# Side-chain replacements in a nanobody against prefoldin subunit 2

The target is prefoldin subunit 2 from Tremellales, and the sequence used here may represent just one domain of it. The site is mostly helical, combining nonpolar side chains with charged and polar ones, and includes an arginine on a strand.

Target sequence: MPPNASTSTIPPKLPPDQVPVVFQRIRSEMQSLAQKIGELESEAEEHALVLNTLQPLLQTAPERTCYRLIGGVLVQRTVADVIPTLETNYSGIKEVLETLTKSYKNKDEEFVAFQRQYDIQVSPRTP

Starting nanobody (VHH) sequence: QGQLVESGGGLVQPGGSLRLSCADAGDNLAASILAWYRQAPGKERELVARIFVTGRTEYADFVKGRFTISRDNAKSTLYLQMNSLKPEDTAMYYCARIDVLRRGREYWGQGTRVTVSA

Predicted starting complex, target first:
Amino acid sequence: MPPNASTSTIPPKLPPDQVPVVFQRIRSEMQSLAQKIGELESEAEEHALVLNTLQPLLQTAPERTCYRLIGGVLVQRTVADVIPTLETNYSGIKEVLETLTKSYKNKDEEFVAFQRQYDIQVSPRTP
Amino acid sequence: QGQLVESGGGLVQPGGSLRLSCADAGDNLAASILAWYRQAPGKERELVARIFVTGRTEYADFVKGRFTISRDNAKSTLYLQMNSLKPEDTAMYYCARIDVLRRGREYWGQGTRVTVSA
Repeated sequence: MPPNASTSTIPPKLPPDQVPVVFQRIRSEMQSLAQKIGELESEAEEHALVLNTLQPLLQTAPERTCYRLIGGVLVQRTVADVIPTLETNYSGIKEVLETLTKSYKNKDEEFVAFQRQYDIQVSPRTP
Repeated sequence: QGQLVESGGGLVQPGGSLRLSCADAGDNLAASILAWYRQAPGKERELVARIFVTGRTEYADFVKGRFTISRDNAKSTLYLQMNSLKPEDTAMYYCARIDVLRRGREYWGQGTRVTVSA
């Protein structure tokens, strides 16, 4: 008999045949969130690198040519035109990252609580 | 998700009000930056207002205090409440969406006309 480690306010118990289903659902949701967070972190890094390159040019060559793809059409722009757009997009990525990171942490807390409630042992595995 | 549709434009007298709407029939707007732009005849398109994913807003200097941008993510709809309209506000008004989850891809509507005249 495994010892009963339950202590307090715990969600209603699932039937035993539902436990593996819910466990895997939580894991899958966390994996999906982690993948999306990683993709956005990489995109944010790309924006930061481009902004670091272009921002000095705002002082020295604001009219220097840059190109953007807009609606499938390559549009010629200047450094002065492109930087505000990149800053707007960068800010948007950071805000979405904030939201997803909070969702991941909340889901992680749910996962830990689920493991504790059902005394589940998890071995680390590579994806 | 690729189709933004503006509505609510029309003819209004100076000092009047209009409410513009922009709907996306295909997708949830939650991860998008949304904006209103306008273009008067012979002029370049200019930002009117922007609303970010968190609800933070930015307004062009010429519209502060008169216009209010808002979003209803449950209805996939962007709004612009336009009060105290002036003849200078006469333009085609466009909604725009920047999809953060699709690497900042921009989507534009076809526009709705606002005419402010006595």

Residues are numbered sequentially along each chain, not by an antibody scheme. One helical stretch of the target presents Lys36, Leu40, Glu43 and His47, another runs from Thr88 to Leu100, and the strand supplies Arg68.

All structures and changes in binding here come from prediction, not measurement. Each variant is made from, and compared with, the template, meaning the best design so far.

## 1. What happens when Arg103 becomes His?

The first variant changes the binder's Arg103 to His in CDR3. The arginine rests against target Glu43 and forms a salt bridge with target Glu46. Predicted affinity stays about the same, and the starting design remains the template.

Histidine keeps the packing against Glu43 and adds a hydrogen bond to it, which may offset the lost salt bridge.

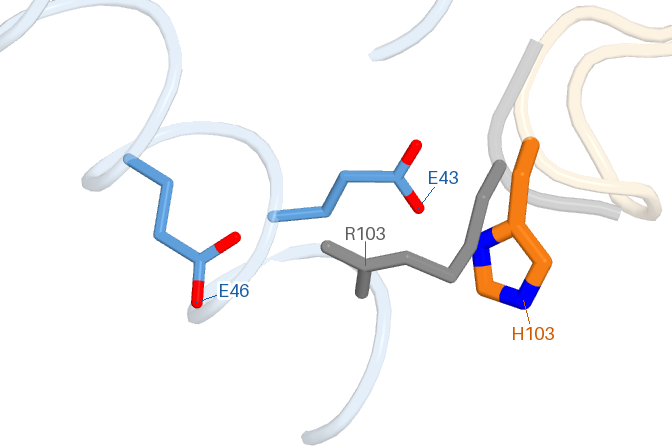
Arg103 to His beside target Glu43 and Glu46, with the old side chain in gray, the new one in orange and target residues in blue. These views use one predicted model apiece and draw its polar contacts as dashes; the text follows the consensus of the predictions, so the two can differ.

## 2. How does Asn compare with Ile33?

Ile33 to Asn replaces a CDR1 side chain that lies against target Thr88 and Gly92. The modelled interaction gets weaker, so isoleucine stays.

The variant cannot be placed reliably on the target. Glycine leaves a shallow spot on a helix, and a nonpolar isoleucine probably covers it better than an amide that needs hydrogen-bond partners.

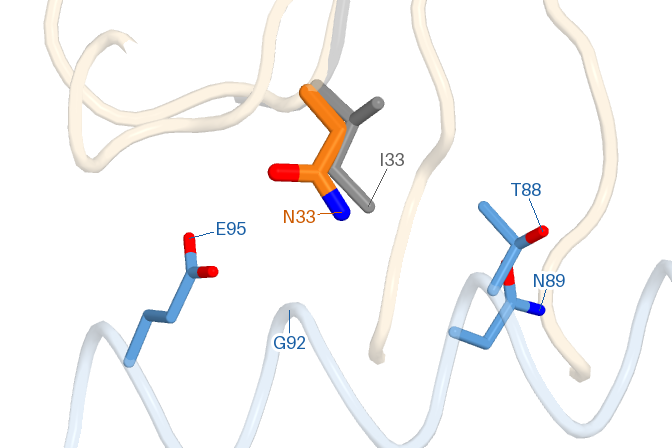
Ile33 to Asn, laid onto the template's pose, with target Thr88, Asn89, Gly92 and Glu95.

## 3. What does Thr do in place of Ile98?

This variant changes Ile98 to Thr in CDR3, where the isoleucine only grazes target Thr88 and Asn89. It scores about level with the template and is not carried forward.

Threonine retains a faint contact with Asn89. Neither side chain seems to contribute much to the interface.

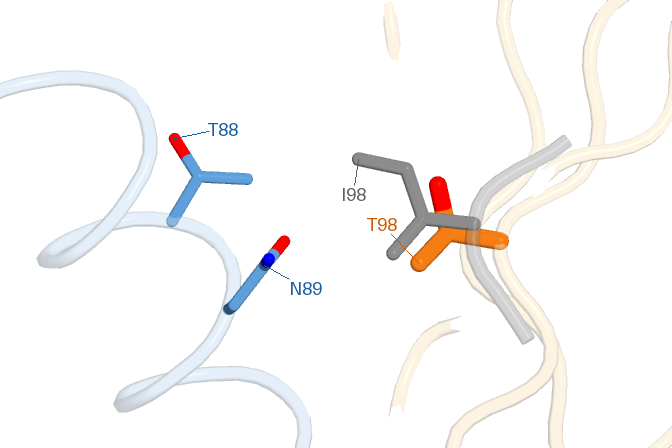
Ile98 to Thr near target Thr88 and Asn89.

## 4. What follows from Phe at position 100?

Val100 to Phe enlarges a CDR3 residue seated against target Gly92, Ile93 and Val96. The variant is predicted to bind more weakly, and valine is retained.

No dependable bound structure emerges. The patch is nonpolar, so the likely difficulty is size: a hollow that fits valine may not hold an aromatic ring.

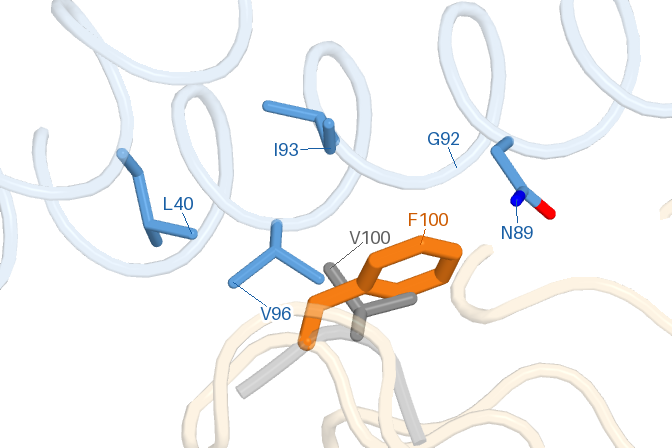
Val100 to Phe among target Leu40, Asn89, Gly92, Ile93 and Val96.

## 5. What happens when Ala31 becomes Leu?

Ala31 to Leu lengthens a CDR1 side chain that only just reaches target Val96. Predicted affinity increases, and this variant becomes the template.

Leucine packs against Val96. Its extra carbons probably close a gap, shielding nonpolar surface from water that alanine leaves exposed.

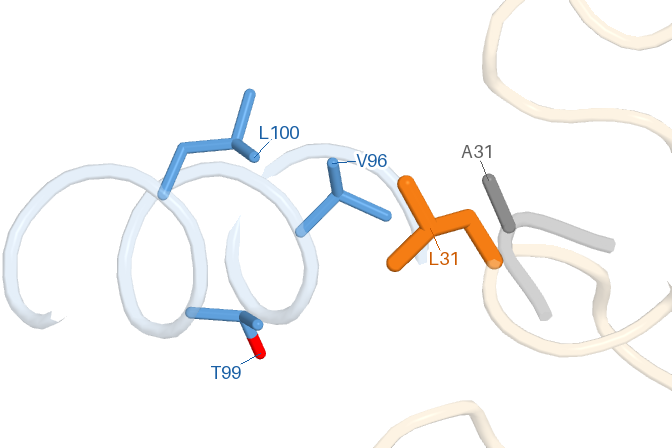
Ala31 to Leu beside target Val96, Thr99 and Leu100.

## 6. What does reversing the charge at position 106 do?

The replacement is Glu106 to Arg in CDR3, where the glutamate forms a salt bridge with target Arg68. The variant scores below the template, which keeps Glu106.

Its placement on the target is uncertain, but charge offers a plausible reason: an attractive pair gives way to positive side chains that repel each other.

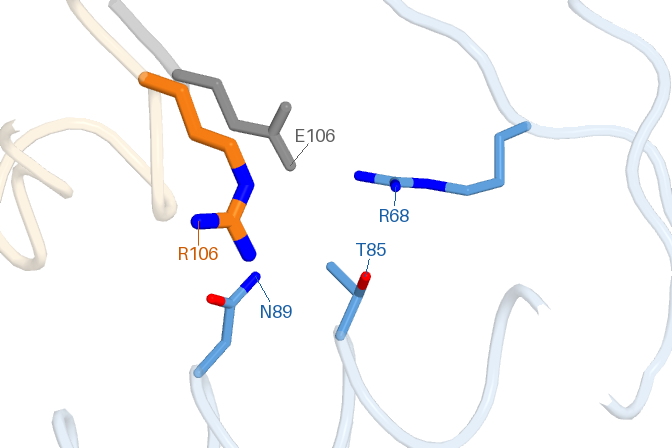
Glu106 to Arg with target Arg68, Thr85 and Asn89.

## 7. How do Leu33 and Tyr52 fare together?

This variant combines Ile33 to Leu in CDR1 with Phe52 to Tyr in CDR2. The isoleucine contacts target Thr88 and Gly92, and the phenylalanine lies against target Thr88 and Glu95. The modelled interaction gets much weaker, and neither replacement is kept.

There is no trustworthy pose to inspect. Leucine's different branching or tyrosine's added hydroxyl could disturb the fit around Thr88, but their effects cannot be separated.

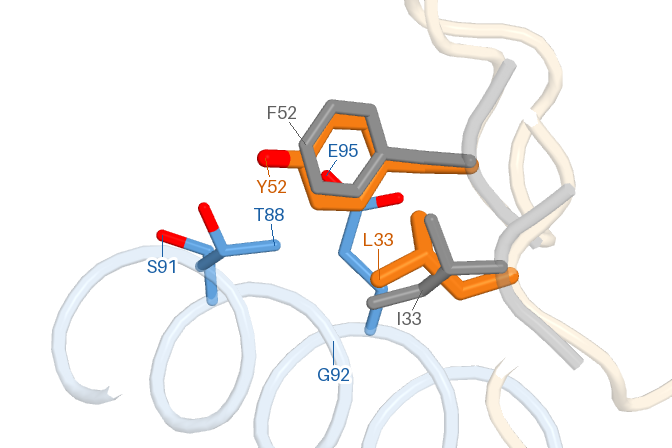
Ile33 to Leu and Phe52 to Tyr with target Thr88, Ser91, Gly92 and Glu95.

## 8. How does Lys compare with Arg56?

Arg56 to Lys preserves the positive charge of a CDR2 residue that hydrogen-bonds to target Ser91 and forms a salt bridge with target Glu95. The result is expected to be a weaker binder, so arginine stays.

Lysine merely brushes Ser91 and Glu95, and the binder's Thr54 loses its backbone hydrogen bond to Glu95. Charge alone seems insufficient; arginine's longer reach and broad guanidinium group probably help organize this polar network.

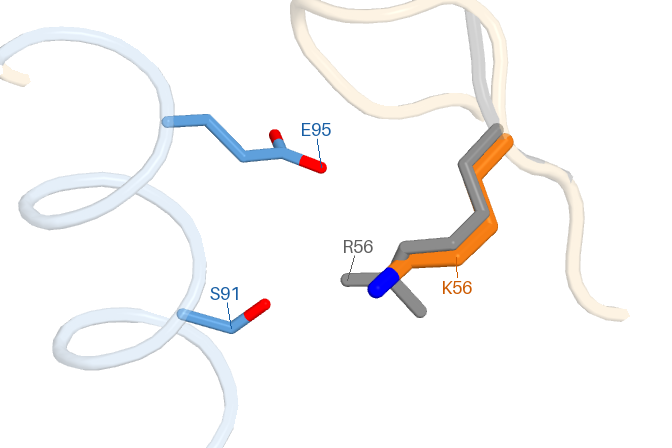
Arg56 to Lys beside target Ser91 and Glu95.

## 9. What does Tyr do in place of Leu101?

Leu101 to Tyr alters a CDR3 residue that leans on target Lys36. Predicted affinity decreases sharply, and the template is unchanged.

The new contacts cannot be assigned with confidence. Leucine can pack along the hydrocarbon part of a lysine, whereas a longer, rigid tyrosine may not fit the same space.

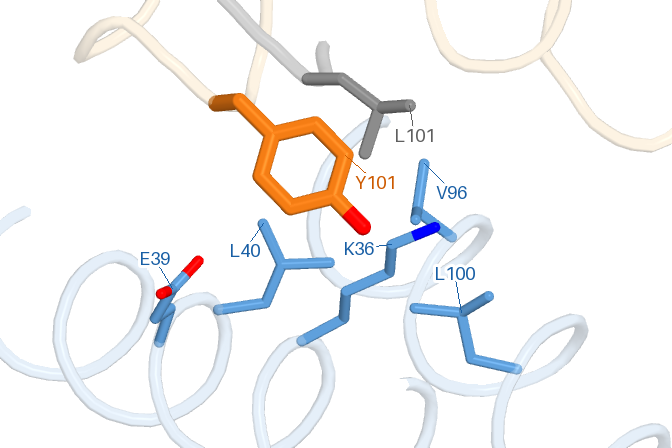
Leu101 to Tyr among target Lys36, Glu39, Leu40, Val96 and Leu100.

## 10. What happens when Arg56 becomes Tyr?

Arg56 to Tyr puts an aromatic ring where the binder's arginine bonds with target Ser91 and Glu95. This variant is predicted to bind more weakly and is set aside.

Its bound arrangement is unresolved. Tyrosine can donate a hydrogen bond but cannot supply the salt bridge. Together with the lysine variant, this suggests that both the charge and the shape of arginine matter.

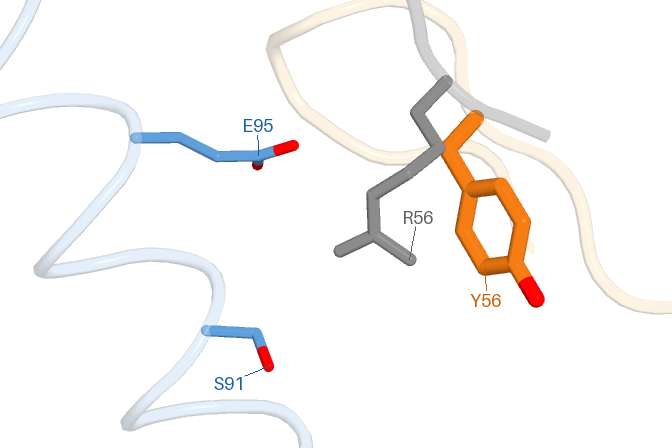
Arg56 to Tyr beside target Ser91 and Glu95.

## 11. What follows from His at position 50?

Arg50 to His shortens a CDR2 side chain that rests on target Thr88. The modelled interaction is essentially unchanged, and the template keeps arginine.

Histidine also packs against Thr88, while the binder's Leu101 gains a backbone hydrogen bond to target Lys36 without evident benefit. Position 50 appears to provide packing that either residue can manage.

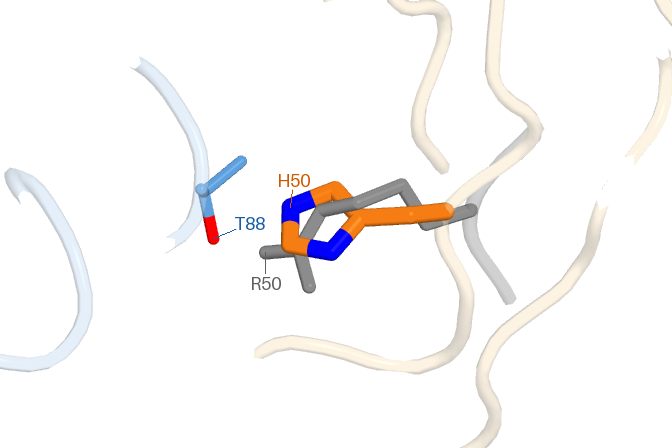
Arg50 to His next to target Thr88.

## 12. How does Tyr compare with Thr54?

The replacement is Thr54 to Tyr in CDR2. Threonine sits against target Glu95 and hydrogen-bonds to it through both backbone and side chain. The variant scores far below the template and is dropped.

No reliable pose is found. Tyrosine carries its hydroxyl much farther from the backbone, so it probably cannot reproduce this close hold on the glutamate.

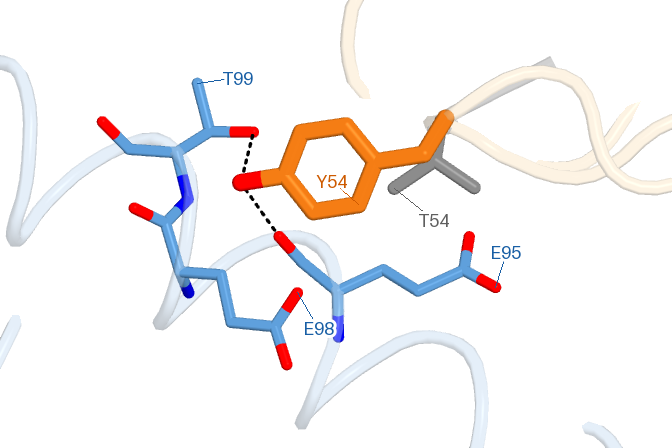
Thr54 to Tyr with target Glu95, Glu98 and Thr99.

## 13. What does His do in place of Ile33?

Ile33 to His brings a polar ring to the binder position that covers target Thr88 and Gly92. The variant is expected to be a much weaker binder, so isoleucine remains.

How it would sit on the target is unclear. As with asparagine, polarity may be unwelcome here, and the ring may also crowd the helix.

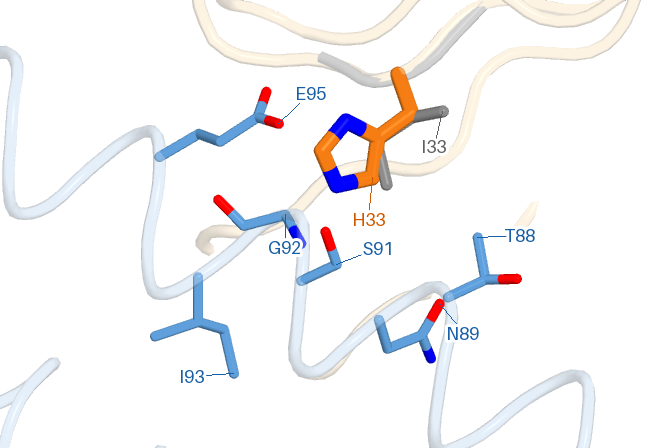
Ile33 to His, laid onto the template's pose, with target Thr88, Asn89, Ser91, Gly92, Ile93 and Glu95.

## 14. How does Thr98 fare alongside Leu31?

Ile98 to Thr returns, now in the template carrying Leu31. The binder's isoleucine still only skims target Thr88 and Asn89. Predicted affinity again holds about steady, and Ile98 stays.

Threonine lightly touches Asn89, as before, which supports a minor role for this contact in both backgrounds.

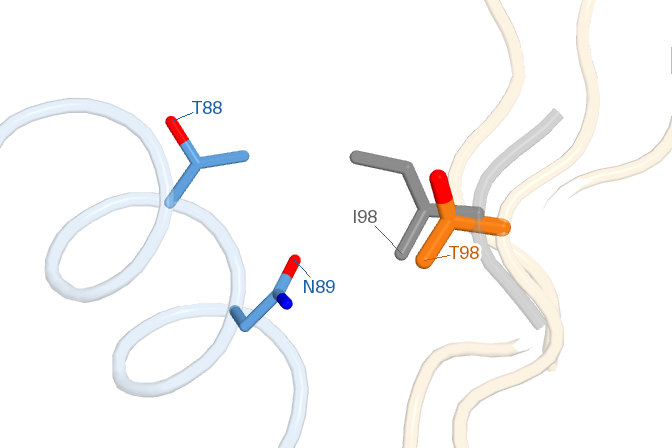
Ile98 to Thr with target Thr88 and Asn89.

## 15. What happens when Leu101 becomes Gly?

Leu101 to Gly removes the binder side chain that lies along target Lys36. The modelled interaction gets far weaker, and leucine is retained.

The prediction settles on no convincing arrangement. Glycine presumably gives up the packing and may loosen CDR3. Since tyrosine also fares badly, a medium-sized nonpolar residue seems to suit this position.

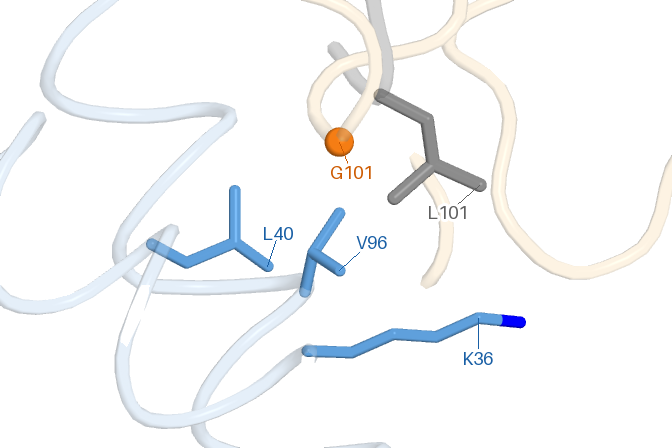
Leu101 to Gly near target Lys36, Leu40 and Val96.

## 16. What follows from Asn at position 104?

Gly104 to Asn adds a side chain in CDR3, where glycine makes only glancing contact with target Glu43 and Asn89. The variant is predicted to bind more tightly and becomes the template, carrying both Leu31 and Asn104.

The new asparagine packs against Asn89, and the binder's Arg103 gains a salt bridge with Glu43. The replacement may both fill space and steer its neighbor toward that glutamate.

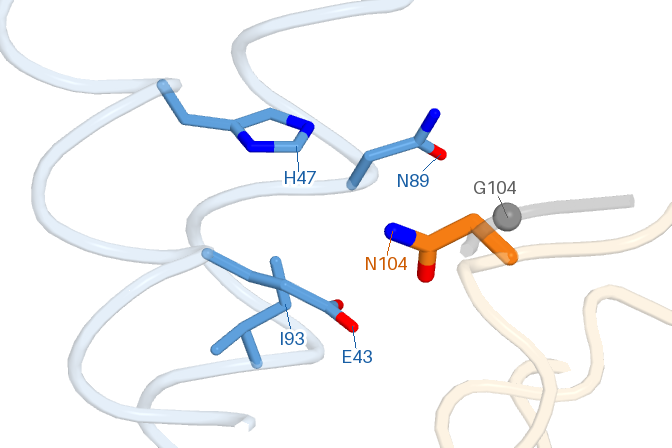
Gly104 to Asn among target Glu43, His47, Asn89 and Ile93.

## 17. How do Pro53 and Ser54 fare together?

This variant pairs Val53 to Pro with Thr54 to Ser in CDR2. Valine contacts target Val96 and makes a backbone hydrogen bond to target Glu95. Threonine packs against that glutamate and bonds to it through backbone and side chain. Predicted affinity increases, and both replacements enter the template.

Proline keeps the Val96 contact but, lacking an amide hydrogen, loses the backbone bond. Serine preserves the threonine's interactions. These contacts do not explain the gain. Proline may stiffen the loop in a suitable shape, but neither replacement can be credited alone.

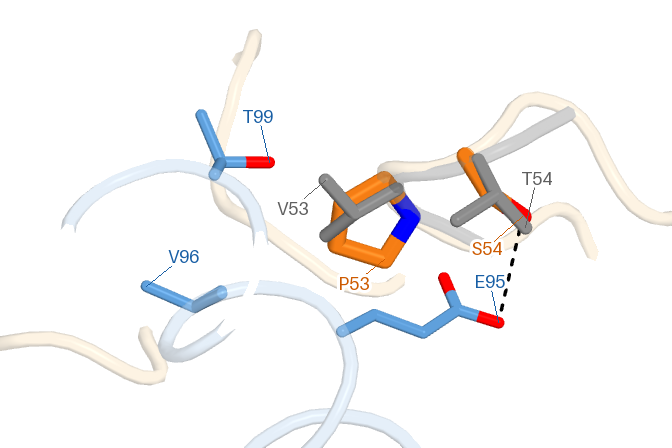
Val53 to Pro and Thr54 to Ser with target Glu95, Val96 and Thr99.

## 18. What does Tyr do in place of Ile98?

Ile98 to Tyr enlarges a binder residue that now just grazes target Asn89. The variant is predicted to bind far more weakly and is not adopted.

It has no well-defined pose. Given that the smaller threonine is tolerated, crowding is the likely cause: a residue with little target contact may still have little room to grow.

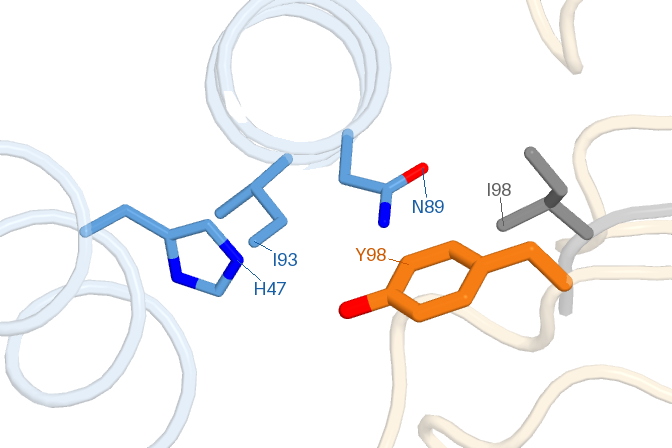
Ile98 to Tyr near target His47, Asn89 and Ile93.

## Which design ranks highest?

The best design is variant 17, which carries Ala31 to Leu, Val53 to Pro, Thr54 to Ser and Gly104 to Asn. It is expected to be a much stronger binder than the starting nanobody, although its interface is predicted with only moderate confidence.

Final sequence: QGQLVESGGGLVQPGGSLRLSCADAGDNLALSILAWYRQAPGKERELVARIFPSGRTEYADFVKGRFTISRDNAKSTLYLQMNSLKPEDTAMYYCARIDVLRRNREYWGQGTRVTVSA

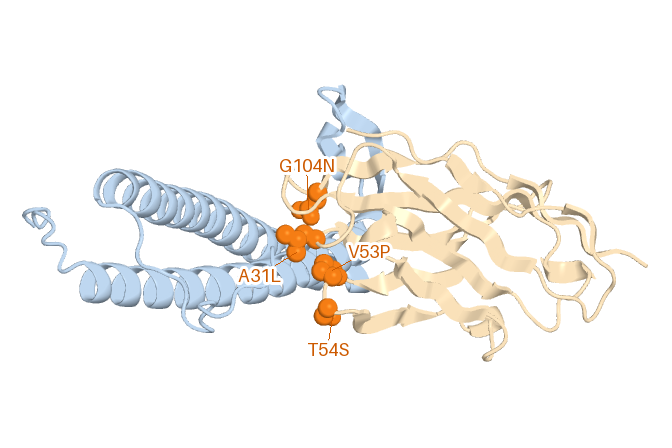
The whole final complex, with the target in pale blue, the binder in pale orange and side chains that differ from the start as orange spheres.

## What does this target want from a binder?

The predictions favor closely fitted nonpolar side chains along the helices. The binder's Leu31 reaches target Val96 and Thr99, its Ile33 covers target Thr88 and Gly92, and its Val100 meets target Gly92, Ile93 and Val96. Its Leu101 lies along target Lys36, while its Arg50 and Phe52 add packing at target Thr88.

Around target Glu95, they favor a small hydroxyl-bearing residue at binder position 54 and arginine at 56, with Pro53 and Ser54 supported as a pair. In CDR3, they favor Asn104 against target Asn89 and Glu106 opposite target Arg68. Histidine is tolerated at binder positions 50 and 103, as is threonine at 98.

They argue against polar residues at binder position 33, Leu33 combined with Tyr52, lysine or tyrosine at 56, glycine at 101 and a positive charge at 106. Bulky aromatic rings at 54, 98, 100 and 101 are also disfavored, so added size appears useful only where there is a gap to fill.